# Substitutions in a minibinder against an HTH iclR-type domain-containing protein

The target was an HTH iclR-type domain-containing protein from Chloroflexota.

Target sequence: MYTHIYWQAWHALDAPGQQVLLTMPLAQGGTIAQISALSGLDEPTVDNALATLAHRSLVQVGGTLTDRRYTIHRLTETFLLTEALKWQT

Starting minibinder: PSEFEILNAKASPHGALLLAVSRKSGKMFVPLLKLDGRVNRLTGGTLSEKEWNAFKREMKRIVRRHAKELKREKDPVKANRRLIRYAYRVLNQ

Folding the sequences together gives this model.
């Protein structure tokens, strides 16, 4: 049931959004700089992708105004690890 | 000592998701390591092909060395968790 909703959200993302989201299980609580290093995407691209993901409630924004940090919900992590990774060859 | 270090990992039914770094270049990357020794590069835009090929060879070696133990474990998540432990031991020593 819930995976149908996540698949719809997943397919609505562009490639940078999907790439950033796939790194989040390893980058919980990460900053834009840390997520940029992990994803291999430059910081402006990651910033834009995270803004889209946050708008769609796929990542959560925390921390402070000067030290923003990004997390994903446990269900989102489970979807990524059990469903989305399935198609990564 | 290995050219690579594992900084974090998550087991999934579809592979061992790793956060790895080259000790030589400092470049980070996110490979997905399979139980049959295949490795997909999910991220790592600045990692050279030479470094990537070296990483793949190390991962194949680890999987081949532990193939019996990995095959014995029928739960794919538990098998990938075990593979993560082997990779940590070999790379991070």
């Amino acid at each position: 049931m819930y995976t149908h909703i996540y698949w719809q959200a997943w397919h609505a993302l562009d490639a940078p959004g999907q790439q950033v989201l796939l790194t989040m299980p390893l980058a919980q609580g990460g900053t834009i700089a840390q997520i940029s290093a992990l994803s291999g995407l430059d910081e402006p691209t990651v910033d834009n992708a995270l803004a889209t993901l946050a708008h769609r409630s796929l990542v959560q924004v925390g921390g402070t105004l000067t030290d923003r940090r990004y997390t994903i919900h446990r269900l989102t992590e489970t979807f990524l690890l059990t469903e989305a990774l399935k198609w990564q060859t | 000592p290995s050219e690579f270090e594992i900084l974090n990992a998550k087991a999934s039914p579809h592979g061992a998701l790793l956060l790895a770094v080259s000790r030589k270049s400092g470049k980070m990357f996110v490979p997905l390591l399979k139980l049959d020794g295949r490795v997909n590069r999910l991220t790592g835009g600045t990692l050279s092909e030479k470094e990537w090929n070296a990483f793949k060879r190390e991962m194949k070696r680890i999987v081949r060395r532990h193939a019996k133990e990995l095959k014995r474990e029928k739960d794919p998540v538990k098998a990938n968790r075990r593979l993560i432990r082997y990779a940590y031991r070999v790379l991070n020593q």

All structures and binding effects described here were predicted by computation, and none was measured.

## H14G

The H14G mutant scored below its parent, the starting design. From a binder loop, H14 had hydrogen-bonded to the backbone of target T82 and rested against T82 and K86. Glycine has no side chain to do either and makes loops more flexible, which may explain why the mutant could not be placed reliably on the target.

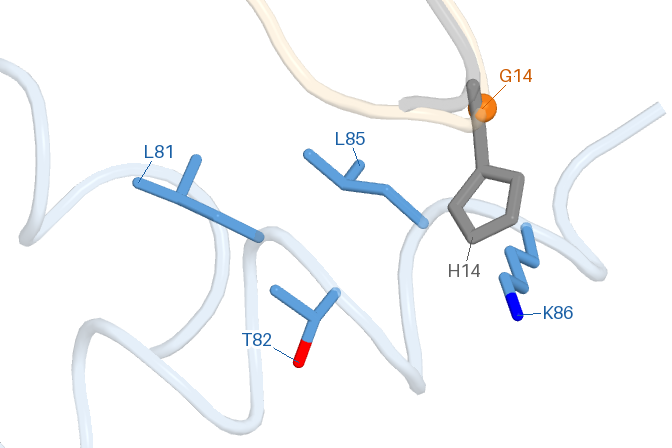
H14G near target L81, T82, L85 and K86, with the old side chain in gray, the new residue in orange and target residues in blue. These views use one predicted model apiece and draw its polar contacts as dashes; the text follows the consensus of the predictions, so the two can differ.

## S12T + P13E + L17F

S12T + P13E + L17F was predicted to weaken binding greatly. In the parent, S12 hydrogen-bonded to the backbone of target L81, P13 touched target T82, and L17 lay against target L26 and L85. The mutant's binding mode was uncertain. Added bulk, a new charge or the loss of proline's rigidity could each have contributed.

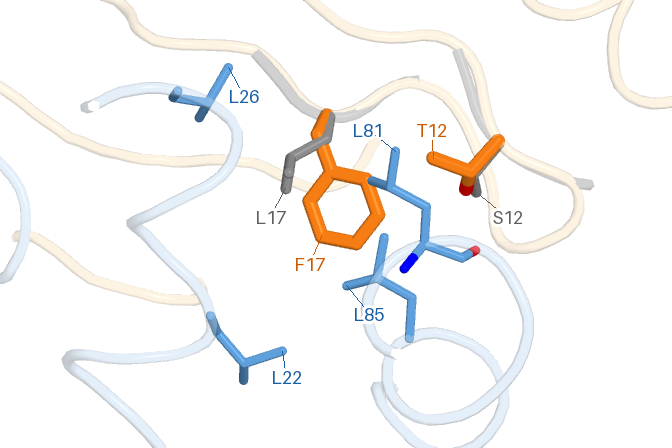
L17F and S12T, superposed on the parent's pose, near target L22, L26, L81 and L85.

## L32E

With L32E, the design scored far below the parent. L32, on the binder's third strand, had made a hydrophobic contact with target L85, and no dependable complex emerged with glutamate. A carboxylate is costly to bury against leucine, which offers no compensating polar partner.

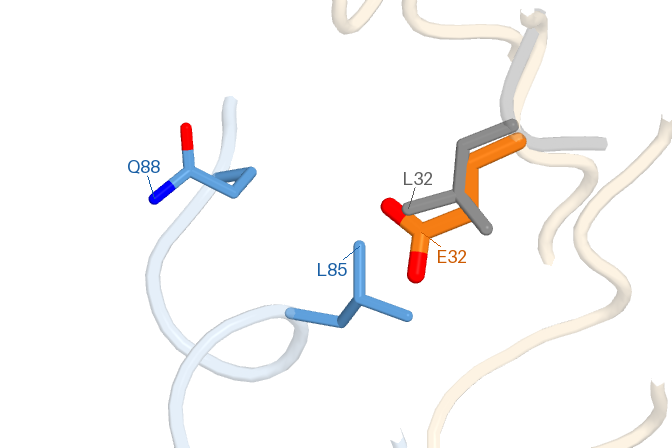
L32E beside target L85 and Q88.

## H14A + L19I + V30W

The H14A + L19I + V30W mutant was predicted to bind much worse, and its position on the target was unresolved. Alanine could not supply histidine's hydrogen bond to target T82. Binder L19 and V30 had contacted target L38 and L26, respectively, where altered branching or a bulky indole may have fitted poorly. These effects could not be separated.

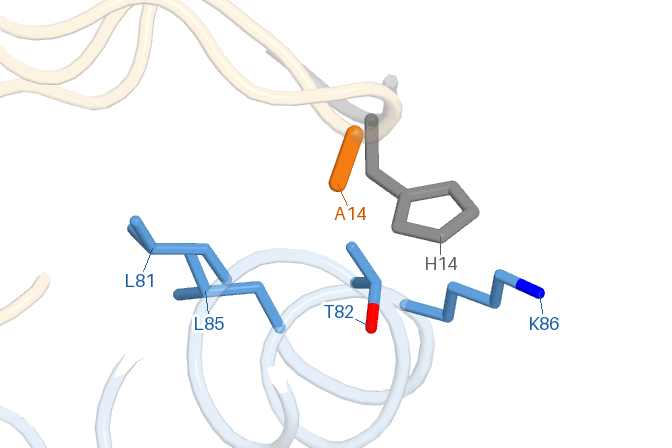
H14A with target L81, T82, L85 and K86.

## P13L

P13L was predicted to weaken binding. P13 had leaned on target T82, immediately before the hydrogen-bonding H14 in the binder loop. The mutant gave no trustworthy complex, but proline's restricted backbone may have helped hold this loop in shape.

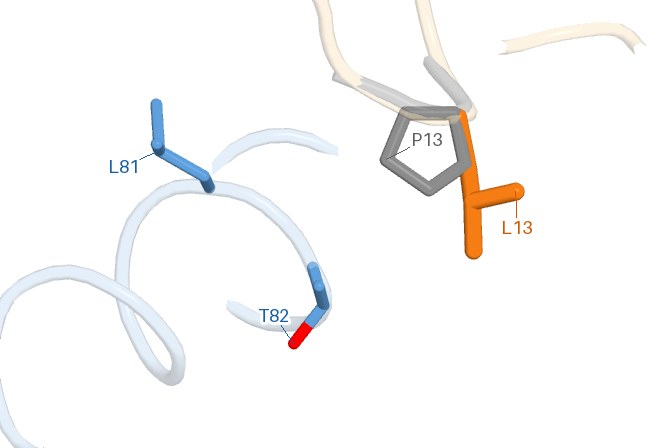
P13L next to target L81 and T82.

## N8A

The N8A mutant scored below the parent. On the binder's first strand, N8 had both touched target L26 and hydrogen-bonded to its backbone. Removal of the amide was a plausible cause, although the mutant's placement was too uncertain to show its contacts.

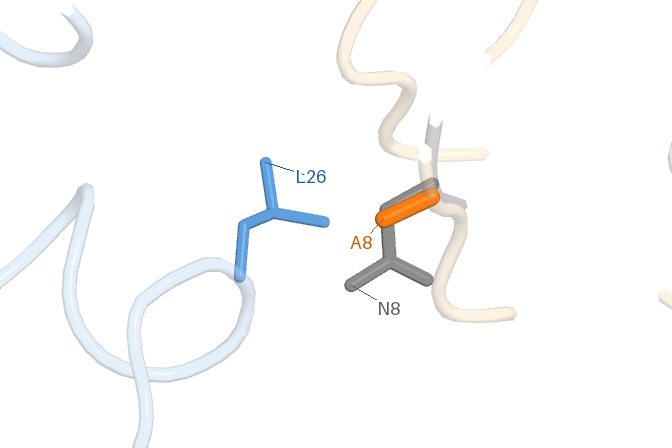
N8A beside target L26.

## I6V + H14F + A20S

Together, I6V + H14F + A20S were predicted to weaken binding sharply, and no clear binding mode remained. Binder I6 and A20 had made no lasting target contact. Phenylalanine kept a ring at position 14 but lacked a polar group for the backbone of target T82. That loss may have mattered, as may effects of the other substitutions on the binder's strands.

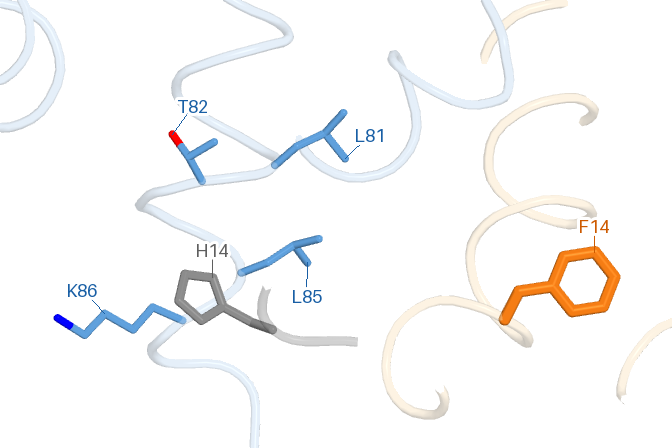
H14F, overlaid on the parent's pose, with target L81, T82, L85 and K86.

## H14Y + L17Y + L42I

H14Y + L17Y + L42I scored far above the starting design and became the new parent. Binder Y14 preserved the hydrogen bond to the backbone of target T82 and the contacts with T82 and K86. On the second strand, Y17 retained leucine's contacts with target L26 and L85, reached L81 and added a hydrogen bond to the backbone of target L22. Binder I42 touched target L85 as well as Q88, and binder L19 gained contact with target L26.

Tyrosine seemed well suited to position 17, since its ring can cover leucines while its hydroxyl engages nearby backbone. Its share of the gain was not isolated, however.

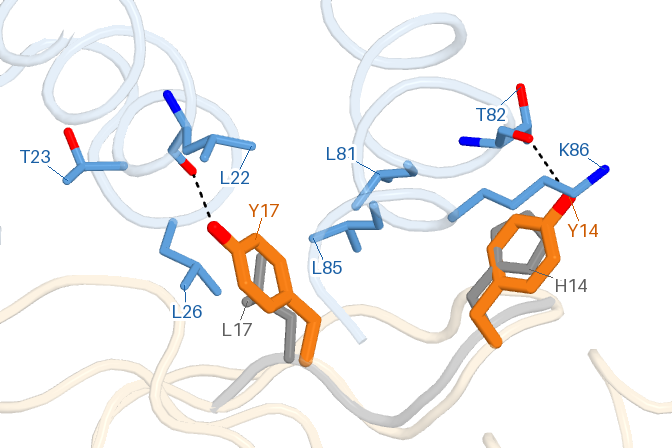
L17Y and H14Y among target L22, L26, L81, T82, L85 and K86.

## I42V

I42V scored about level with the parent and was not retained. Valine, on the binder's fourth strand, still met target L85 and Q88, suggesting that isoleucine's extra carbon was dispensable. Binder T43 gained contact with target T23, and binder G44 formed a main-chain hydrogen bond with target L38, without net benefit.

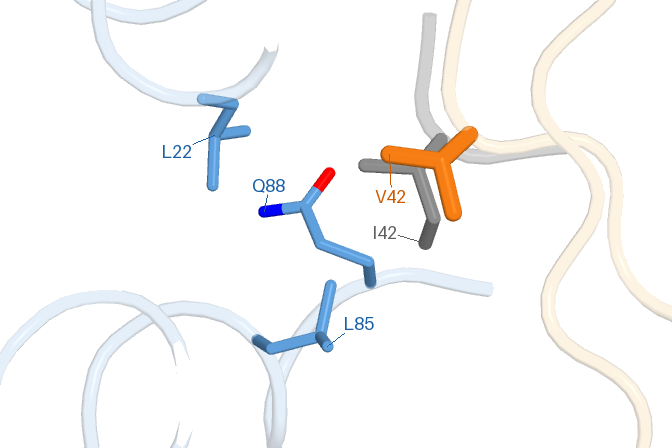
I42V near target L22, L85 and Q88.

## L35I

L35I was predicted to strengthen binding and was carried forward. Neither leucine nor isoleucine at this binder loop position touched the target consistently, so the contacts did not explain the gain.

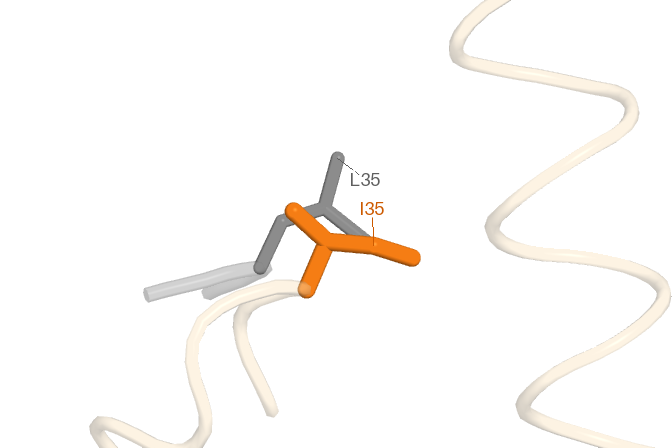
L35I, with no target residue close enough to be drawn.

## N8Y

The N8Y mutant was predicted to bind much worse than the parent and had no well-defined placement. Tyrosine is probably too long to reproduce asparagine's hydrogen bond to the backbone of target L26. Taken with N8A, this suggested a need for a compact polar side chain.

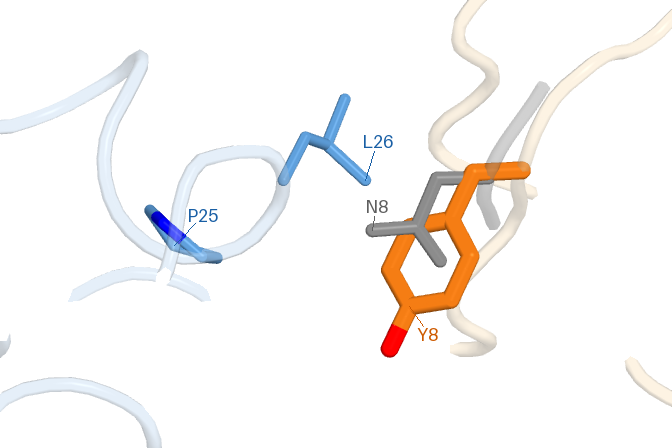
N8Y with target P25 and L26.

## K10E

K10E scored far below the parent. On the binder's first strand, K10 had lain along target P25 and L81 and formed a salt bridge with target E77. The mutant complex could not be modelled reliably, but reversing the charge presumably turned that attraction into repulsion.

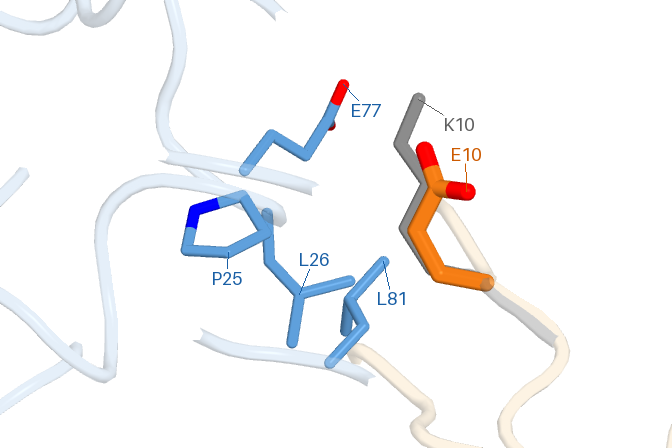
K10E near target P25, L26, E77 and L81.

## L18V

L18V was predicted to weaken binding substantially. Both leucine and valine at this second-strand position only grazed target L26, yet binder L32 lost its contact with target L85. The effect therefore appeared indirect, perhaps arising from altered packing within the binder.

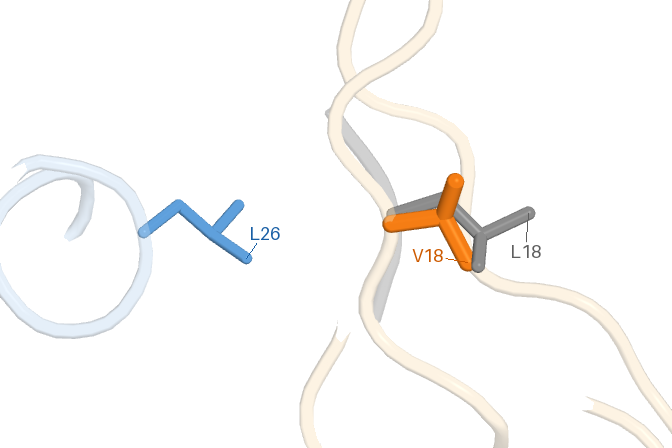
L18V beside target L26.

## A9S

A9S left predicted binding essentially unchanged and was not kept. Like alanine, serine made only glancing contact with target L26 from the binder's first strand. Binder S12 ceased to rest against target L81, at no evident cost.

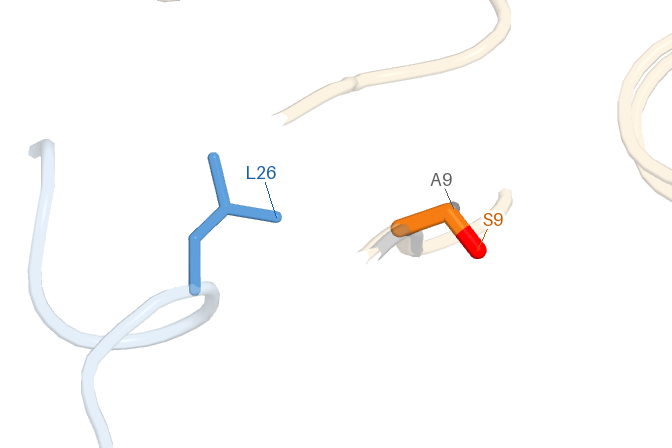
A9S next to target L26.

## N40R

With N40R, the design was predicted to bind worse. Arginine on the fourth strand touched target T89 and hydrogen-bonded to its backbone, as asparagine had. Binder S12 lost its packing against target L81, but A9S had tolerated the same loss, leaving the decline unexplained.

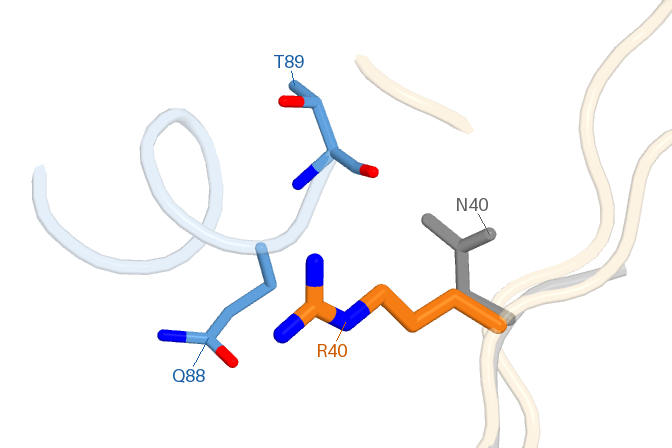
N40R with target Q88 and T89.

## L32A

The L32A mutant scored far below the parent and yielded no convincing complex. Alanine was probably too short to reach target L85 as leucine had. Alongside L32E, this suggested that the position needed nonpolar bulk as well as the absence of charge.

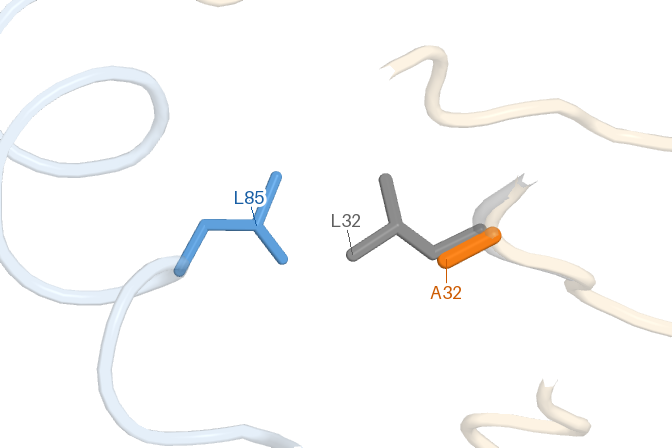
L32A, superposed on the parent's pose, beside target L85.

## Y17F + L32F + K34E

Y17F + L32F + K34E was predicted to weaken binding greatly, leaving the binder's orientation in doubt. Y17F removed the hydroxyl that had bonded to the backbone of target L22. L32F enlarged the side chain facing target L85, and K34E reversed a charge at the fringe of the interface, near target T89. Any of the three could have been responsible.

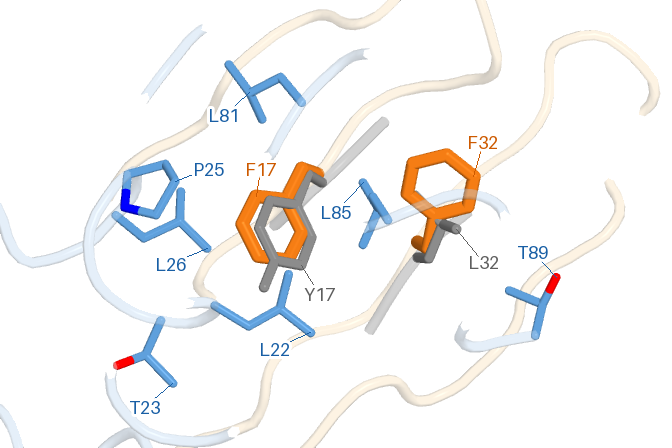
Y17F and L32F among target L22, L26, L81, L85 and T89.

## K56M

K56M scored above the parent and replaced it. Position 56 lay in the binder's first helix, where neither lysine nor methionine made persistent contact with the target. An uncharged side chain may have suited the binder's own fold, but the interface offered no explanation.

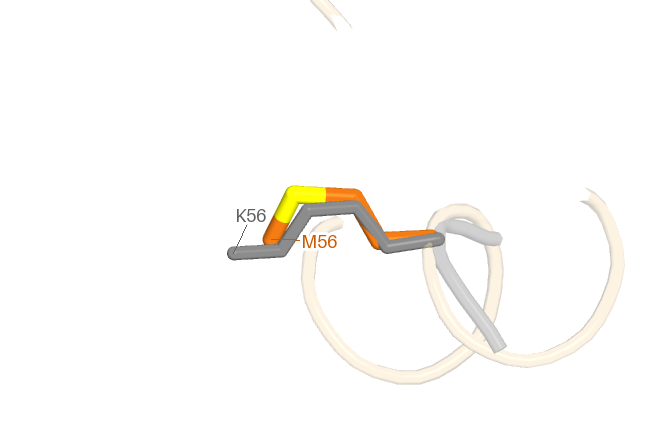
K56M, with no target residue near enough to appear.

## Y17L + V30T + K50E

The Y17L + V30T + K50E mutant was predicted to bind much worse. Binder L17 kept only target L26, losing L81, L85 and the hydrogen bond to L22. The more polar T30 still touched target L26 but no longer L38, while helical position 50 made no regular contact before or after. Binder Y14 also lost its hydrogen bond to target T82, and binder M28 its contact with target A37. These losses were consistent with a role for Y17, without isolating it.

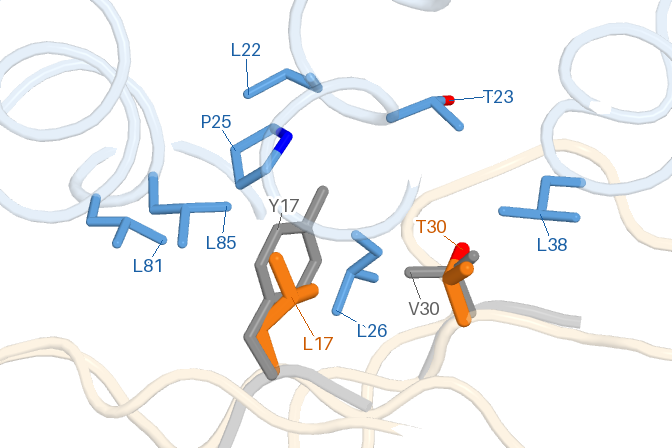
Y17L and V30T with target L22, L26, L38, L81 and L85.

## H14Y + L17Y + L35I + L42I + K56M

The best design combined these five substitutions. It scored far above the starting minibinder, and its interface was modelled with confidence.

Final sequence: PSEFEILNAKASPYGAYLLAVSRKSGKMFVPLLKIDGRVNRITGGTLSEKEWNAFMREMKRIVRRHAKELKREKDPVKANRRLIRYAYRVLNQ

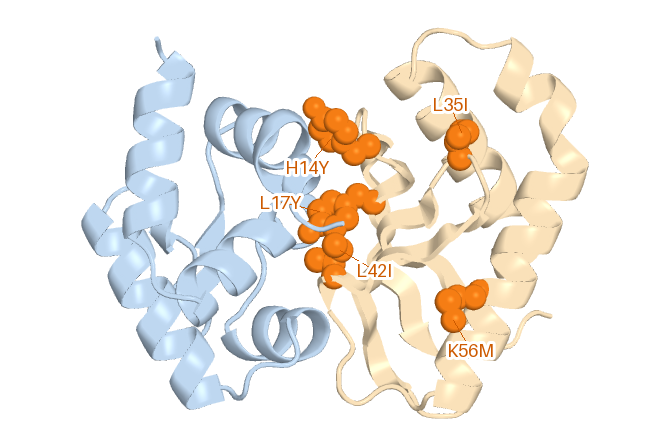
The whole final complex, with the target in pale blue, the binder in pale orange and side chains that differ from the start as orange spheres.

The predictions favored a binder whose strands covered the target's helical leucines with hydrophobic side chains. Binder Y17, L19, M28, V30 and L32 together covered target L26, A37, L38, L81 and L85. Position 32 was best served by leucine, with both alanine and glutamate strongly disfavored.

Around this patch, the favored design hydrogen-bonded to the target's backbone: binder N8 to target L26, S12 to L81, Y14 to T82, Y17 to L22, N40 to Q88 (T89 in an earlier parent) and T43 to L38. The predictions supported a compact amide at position 8, a positive side chain at 10 facing target E77, and proline at 13. Rings able to donate hydrogen bonds appeared to suit positions 14 and 17, although the tyrosines were introduced only in combination. Position 42, whose backbone bonded to target Q19 in the final complex, accepted isoleucine or valine.

The predictions argued against an acid at position 10, alanine or tyrosine at 8, removal of the side chain at 14, and arginine at 40. They also depended on binder residues with little or no target contact, favoring leucine over valine at 18, isoleucine at 35 and methionine at 56.